# Nanobody design against a cupin domain-containing protein

The target is a cupin domain-containing protein from Candidatus Kryptonia, possibly one domain of a longer chain. The site centres on a beta strand, with a helix and loops nearby.

Target sequence: MKLTRWDKSYKPDVEELKNILRSEGMTPYIWMDEPGTYYGNHSHAFDEVRWVVSGKMRYGVNNEEFVLGPGDRLDLPAGTIHWARVEGDEPVVYLCASK

Starting nanobody (VHH): DVQLVESGGGLVQAGGSLRVSCAASGRTSDLAAVGWFRQAPGKEREFVAAIPLPNGGTYYADSVKGRFTISRDSAKNTVYLQMNSLKPEDTAVYYCAANEIIYGRRMTRPDKYSYWGQGTQVTVSS

Folding the sequences together gives this model.
Amino acid sequence: MKLTRWDKSYKPDVEELKNILRSEGMTPYIWMDEPGTYYGNHSHAFDEVRWVVSGKMRYGVNNEEFVLGPGDRLDLPAGTIHWARVEGDEPVVYLCASK
Amino acid sequence: DVQLVESGGGLVQAGGSLRVSCAASGRTSDLAAVGWFRQAPGKEREFVAAIPLPNGGTYYADSVKGRFTISRDSAKNTVYLQMNSLKPEDTAVYYCAANEIIYGRRMTRPDKYSYWGQGTQVTVSS
């Protein structure tokens, strides 16, 4: 897996992030989850990218935990077991993409 | 902008099968989810089934689970609802709806959909 933190001085723009993912050959979709949403441990048969636009999402991968905030990107190889939970009291908006 | 057109409705005997289709046209590249709703006269519109277009898991109302199957043909920008073991209680106008955001389990809610078709009548005779 690869975690890339947002290093810009401006807030992430959803259309800009979608265009970046498309230029990488992926098809992005916008997701929104409310506080309290939890996705228990699972995996996918494909590589995927999660890219947060607003709010925060906590991930657990191989006994490590970390929080994605606005602009933070997580690249998950196929077969990587992970869980995810909305962090805090605000909805999270994020892009999910794969090839 | 985005247009949704349902087709495939009709009259069918109880126990029979019918497939309704929802064809999307216009600016469809940002669509992320499609749902089916139905409305009988004098009743509120109720959720039937939904499919996130990246195939993140389908949702069904309990009343249709095991009998109806929602599916997608991305090459044709078309979503299908296969309805088996139809009952007179399934009689309604069936509406296709679409949205640009996937709201997880809240995709059962009509207020989460920005685009709606005109509806197709399904009548199940006893």
């Amino acid at each position: 897996m690869k975690l890339t933190r947002w290093d810009k001085s401006y807030k992430p723009d959803v259309e800009e992030l979608k265009n970046i993912l498309r230029s990488e050959g992926m098809t992005p979709y916008i997701w929104m989850d409310e506080p309290g949403t939890y996705y228990g441990n699972h995996s996918h048969a494909f590589d995927e990218v999660r890219w947060v636009v607003s709010g925060k999402m906590r991930y657990g991968v191989n006994n490590e935990e970390f929080v994605l905030g606005p602009g933070d990107r997580l690249d998950l190889p196929a077969g990587t077991i992970h869980w995810a939970r909305v962090e805090g009291d605000e909805p999270v908006v994020y892009l999910c993409a794969s090839k | 902008d985005v247009q949704l057109v349902e087709s495939g409705g009709g009259l069918v005997q109880a126990g029979g099968s019918l497939r309704v289709s929802c064809a999307a046209s216009g600016r469809t590249s940002d669509l992320a989810a499609v749902g089916w709703f139905r409305q009988a006269p004098g009743k509120e519109r109720e959720f039937v089934a939904a499919i996130p277009l990246p195939n993140g898991g389908t949702y069904y109302a309990d009343s249709v689970k095991g009998r109806f199957t929602i599916s997608r043909d991305s090459a044709k920008n078309t979503v299908y609802l296969q309805m088996n073991s139809l009952k007179p209680e399934d009689t309604a106008v069936y509406y296709c709806a679409a949205n640009e955001i996937i709201y997880g389990r809240r995709m059962t809610r009509p207020d989460k959909y920005s685009y709606w078709g005109q509806g197709t009548q399904v009548t199940v005779s006893s």

Numbering is sequential along each chain and follows no antibody scheme. At the start, the binder's CDR3 lies along target Ile30 to Glu34, its CDR2 meets target Tyr29, and its CDR1 reaches target Lys18 and Arg22. Nothing here is measured: all structures and effects on binding are model predictions. Each variant is made from and compared with the baseline, the best design so far.

1. I102L ranks far worse than the starting design. In CDR3, binder Ile102 forms backbone hydrogen bonds with target Ile30 and Met32 and rests against target Trp31. With leucine, no reliable binding pose is found. Isoleucine branches at its beta carbon, which favors an extended backbone, so moving the branch outward may undermine the strand pairing.

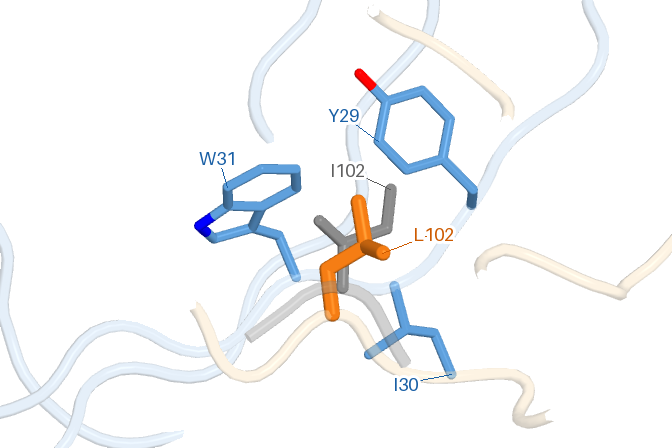
I102L beside target Tyr29, Ile30 and Trp31, with the old side chain gray, the new one orange and target residues blue. The close-ups each come from a single predicted structure, whose polar contacts are dashed; the text follows the consensus of the predictions, so the two can differ.

2. I102V/R106L ranks better and becomes the baseline. Both CDR3 positions keep their partners: Val102 pairs with the target strand and touches Trp31, while Leu106 lies against target Glu34 as arginine did. The pose shifts, bringing binder Ala32, Pro52 and Asn55 against target Tyr29, Trp31 and Phe46, respectively. The smaller, still beta-branched valine may let the other loops settle closer, but this variant cannot separate the two substitutions.

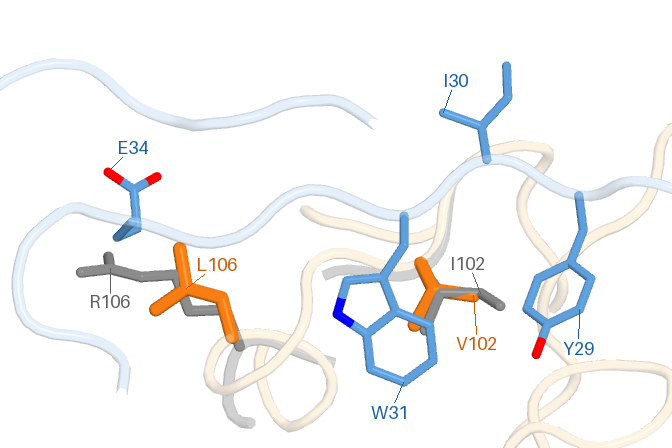
I102V/R106L with target Tyr29, Ile30, Trp31 and Glu34.

3. With Y59E, the design ranks worse. Binder Tyr59 in CDR2 only grazes target Trp31, and glutamate makes no lasting contact. Binder Asn55 also loses a hydrogen bond to target Ser98, and binder Met107 leaves Trp31. The ring may support the surrounding packing in a way that a charged side chain cannot.

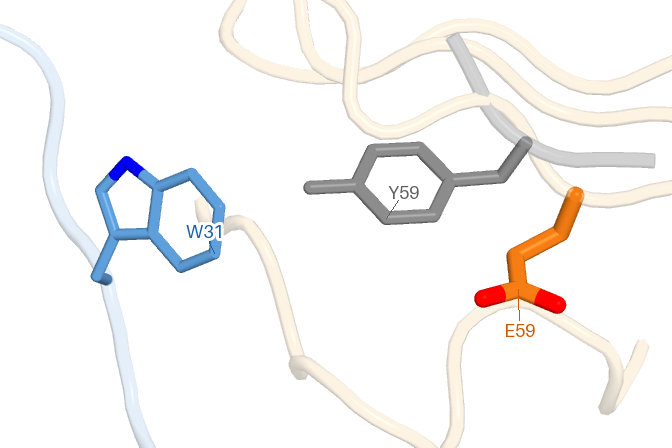
Y59E near target Trp31.

4. A32L ranks much worse. Binder Ala32 in CDR1 sits against target Tyr29, and with leucine the complex can no longer be modelled with confidence. A space that suits a methyl group probably cannot take three more carbons.

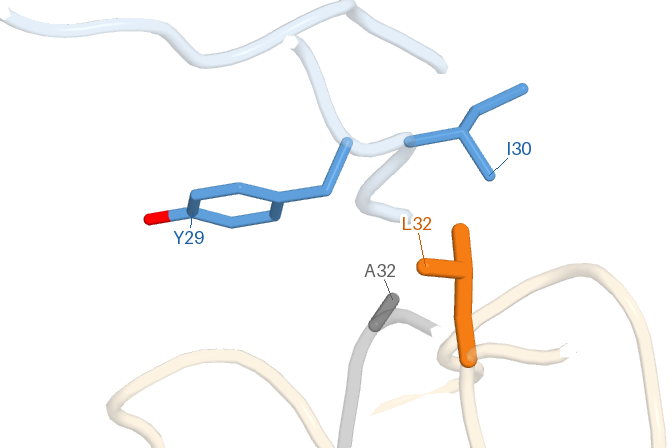
A32L beside target Tyr29 and Ile30.

5. Y103R also ranks far worse. Binder Tyr103 in CDR3 lies against target Met32, whereas the arginine variant has no dependable pose. Methionine packs well on aromatic rings, and a flexible, charged chain is likely a poor replacement for that surface.

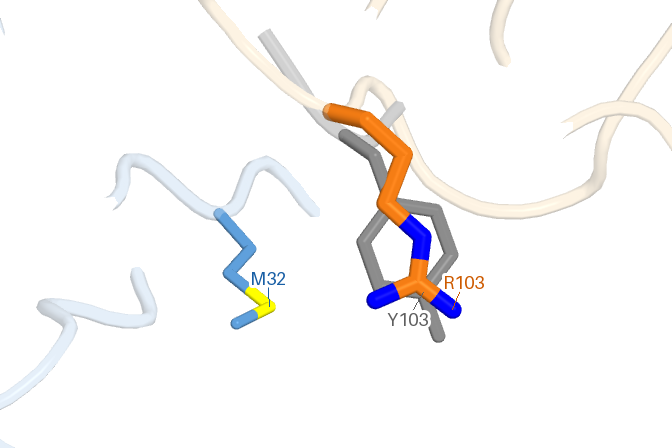
Y103R next to target Met32.

6. The Y103V variant ranks far worse. Valine still touches target Met32, so the contacts alone do not explain the drop. Hydrophobic character seems insufficient here, and the breadth of the tyrosine ring may be what matters.

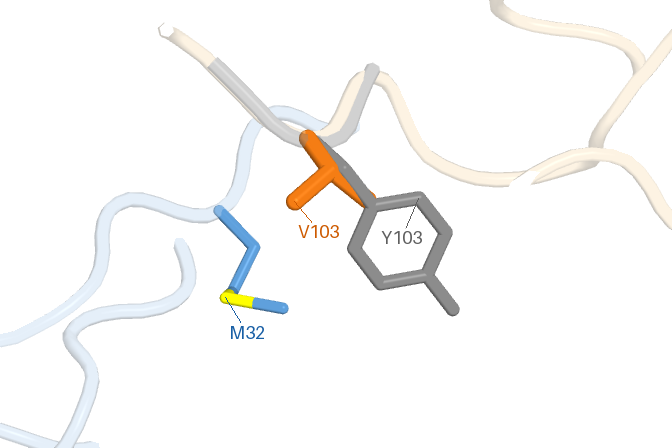
Y103V next to target Met32.

7. I101L ranks worse. Binder Ile101 in CDR3 contacts target Ile30, and leucine reaches both Ile30 and Met32, but binder Ala32 comes away from target Tyr29. The added reach may come at the cost of how well CDR1 is seated.

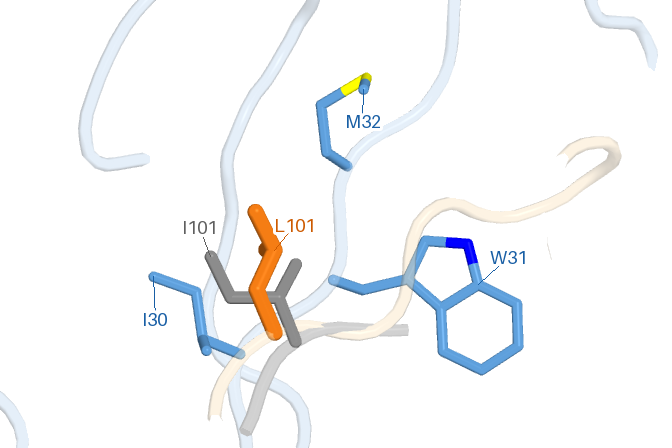
I101L with target Ile30, Trp31 and Met32.

8. G56S leaves the design ranking worse. Binder Gly56 in CDR2 brushes target Tyr29 and Trp31, while serine brushes only Trp31. Binder Asp30 loses its salt bridge to target Lys18, and binder Asn55 its hydrogen bond to target Ser98. Glycine may allow a loop shape that a side chain disfavors.

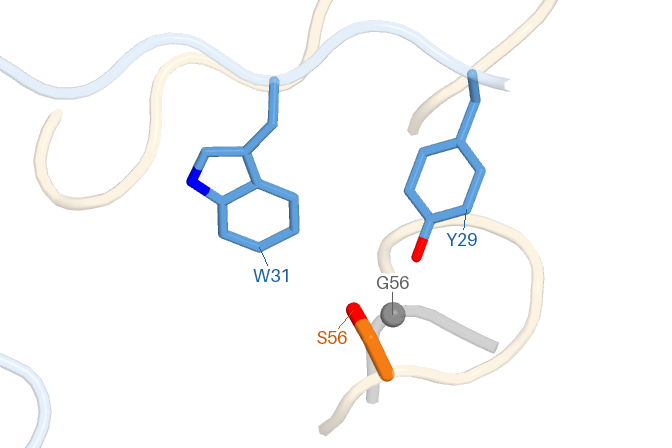
G56S near target Tyr29 and Trp31.

9. D30G ranks worse than the baseline. Binder Asp30 in CDR1 forms salt bridges with target Lys18 and Arg22, and glycine holds no stable contact. Removing the negative charge opposite this basic patch is a plausible cause, although added loop flexibility could contribute.

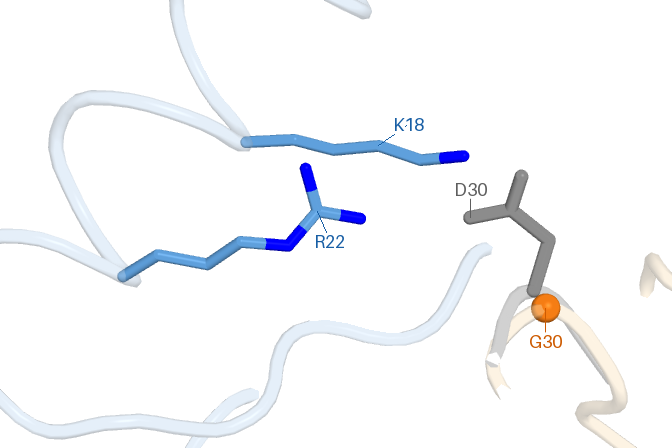
D30G with target Lys18 and Arg22.

10. For G56P, the ranking is worse. Proline gives up glycine's light contact with target Tyr29 and Trp31. Binder Asp30, Asn55 and Met107 also lose their links to target Lys18, Ser98 and Trp31, respectively. As with serine, restricting this CDR2 backbone may disturb the wider fit.

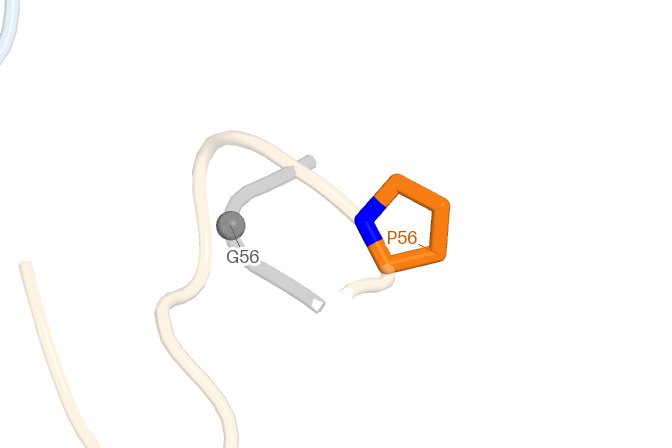
G56P, with the old binder laid onto the new pose and no target residue close enough to draw.

11. V102L ranks far worse. Valine's backbone bonds to target Ile30 and Met32 and its contact with Trp31 give way to a complex with no trustworthy pose. Leucine now fares badly in two backgrounds, which supports a preference for beta branching at binder position 102.

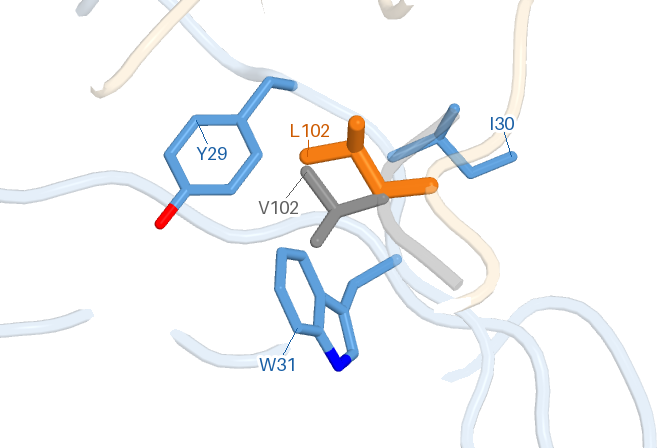
V102L beside target Tyr29, Ile30 and Trp31.

12. The combination G56E/Y103R ranks far worse. It replaces the CDR2 glycine near target Tyr29 and Trp31 and the CDR3 ring on target Met32, and the binder cannot be placed reliably. Y103R has that effect alone, so little can be concluded about the glutamate.

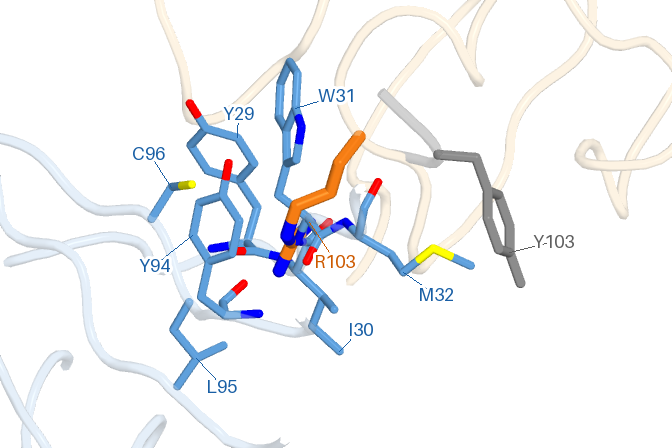
Y103R, with the variant laid onto the earlier design's pose, near target Tyr29 to Met32 and Tyr94 to Cys96.

13. A33I ranks better and joins I102V/R106L in the baseline. Neither alanine nor isoleucine at this CDR1 position touches the target consistently, but binder Val102 gains a contact with target Tyr29. The effect appears indirect: the larger hydrophobic side chain may fill space within the nanobody and help position CDR3.

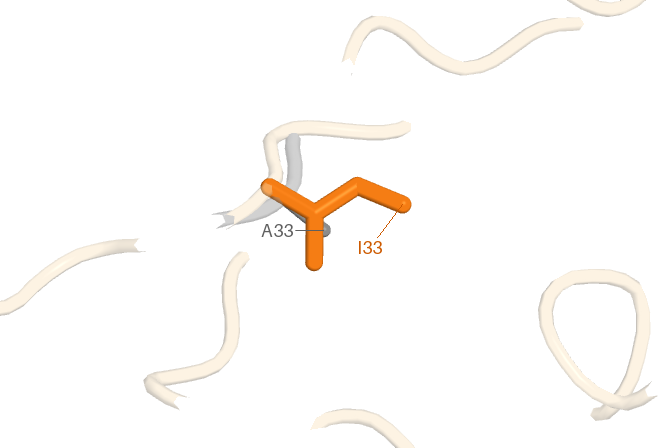
A33I, with no target residue close enough to draw.

14. G104H/L106D ranks far worse than the new baseline. In CDR3, Gly104 makes a backbone hydrogen bond with target Met32 and Leu106 rests on target Glu34, while the variant yields no convincing pose. Histidine may crowd the paired strands and aspartate may repel Glu34, but neither substitution is tested alone.

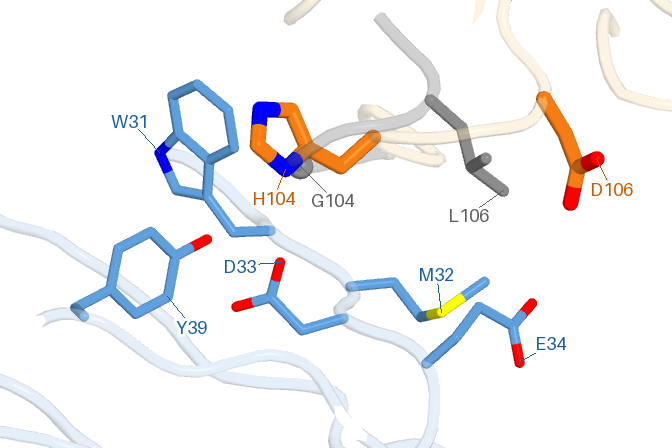
G104H/L106D with target Trp31 to Glu34 and Tyr39.

15. With G104W/R105F, the ranking is again far worse. Next to Gly104, binder Arg105 touches target Thr37 and hydrogen-bonds to the backbone of target Tyr38. With two aromatic residues there, no secure pose emerges. Tryptophan may be too bulky and phenylalanine's side chain cannot donate a hydrogen bond, so either could be responsible.

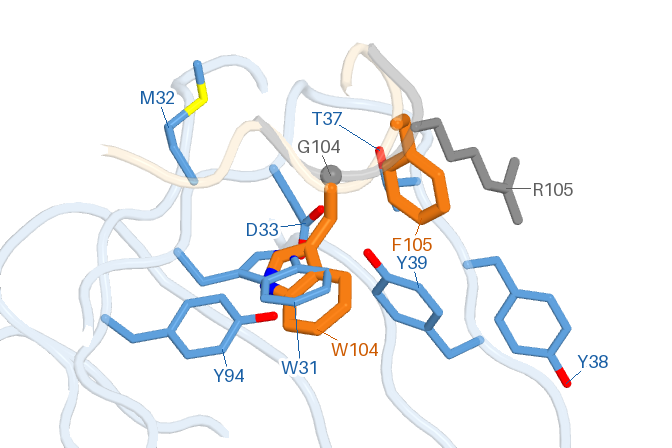
G104W/R105F laid onto the earlier design's pose, near target residues including Met32, Thr37, Tyr38 and Tyr39.

16. The reversion V102I ranks worse. Isoleucine keeps valine's backbone bonds and its contacts with target Tyr29 and Trp31, yet binder Asp30 and Asn55 lose their bonds to target Lys18 and Ser98. Its extra carbon may nudge the binder out of position. This isolates an advantage for valine in the current baseline and leaves the contribution of R106L unknown.

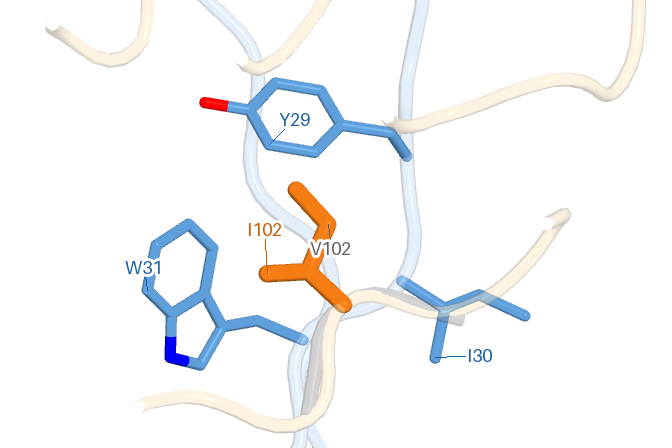
V102I beside target Tyr29, Ile30 and Trp31.

17. N55T/Y59F ranks worse. Both CDR2 positions keep their packing, 55 on target Phe46 and 59 on target Trp31. Threonine lacks asparagine's hydrogen bond to target Ser98, however, and binder Asp30 parts from target Lys18. The amide of Asn55 or the hydroxyl of Tyr59 may matter, but the pair does not show which.

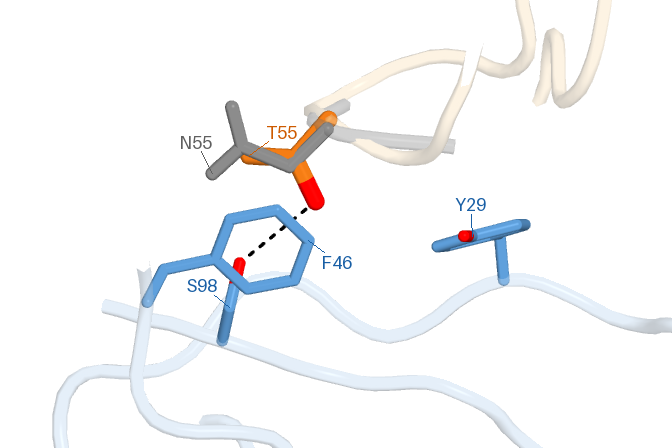
N55T with target Tyr29, Phe46 and Ser98.

18. P52I ranks better and is carried forward. Like proline, isoleucine at this CDR2 position lies against target Tyr29 and Trp31, and binder Asn55 gains a hydrogen bond to Tyr29. Binder Asp30, Asn55 and Met107 lose their links to target Lys18, Ser98 and Trp31, respectively. Fuller packing on the two rings, together with the new bond, may outweigh these losses, which also suggests that the same losses do not wholly explain earlier declines.

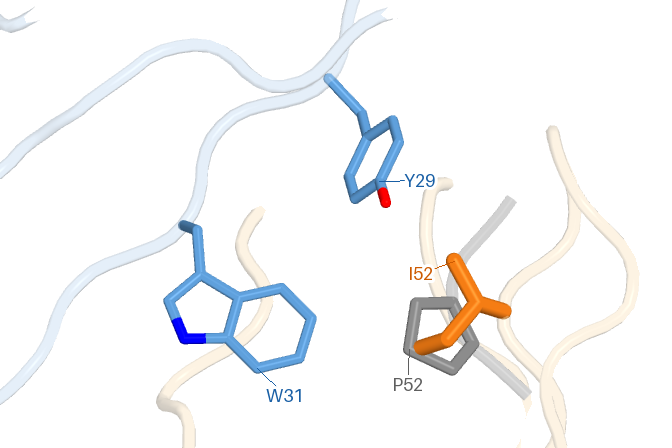
P52I against target Tyr29 and Trp31.

The best design is variant 18, which carries A33I/P52I/I102V/R106L. It ranks far better than the start, and its interface is predicted with confidence.

Final sequence: DVQLVESGGGLVQAGGSLRVSCAASGRTSDLAIVGWFRQAPGKEREFVAAIILPNGGTYYADSVKGRFTISRDSAKNTVYLQMNSLKPEDTAVYYCAANEIVYGRLMTRPDKYSYWGQGTQVTVSS

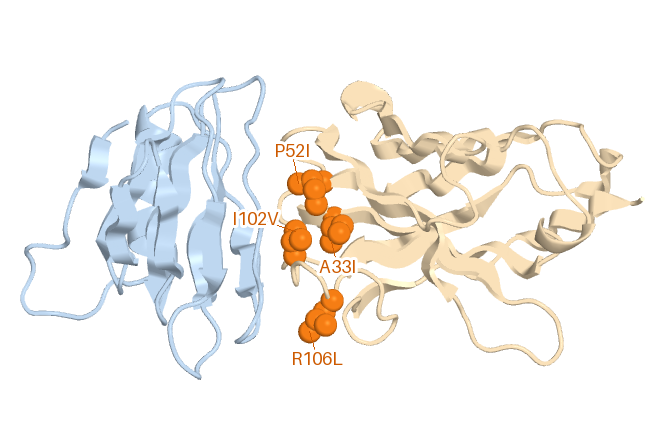
The final complex, with the target pale blue, the binder pale orange and side chains that differ from the start as orange spheres.

The predictions favor a CDR3 that pairs with the target strand, through backbone hydrogen bonds from binder positions 102 and 104 to the target's Ile30 to Met32 stretch. Among the residues tried, they prefer isoleucine at 101, small beta-branched valine at 102 and tyrosine at 103, against target Met32. Binder Gly104, Arg105 and Leu106 extend the interface toward target Glu34, Tyr38 and Tyr39, although their individual requirements are untested.

Around target Tyr29 and Trp31, the predictions favor closely sized hydrophobic residues on the binder: alanine at 32 and isoleucine at 52, with Ile33 apparently helping indirectly. They also favor keeping binder Gly56 and Tyr59, and probably Asn55, which meets target Tyr29 and Phe46. Binder Asp30 is preferred to glycine, although its salt bridge to target Lys18 is dispensable. The changes they disfavor most are leucine at 32 or 102, loss of the ring at 103, and the pairs that put a bulky residue at 104.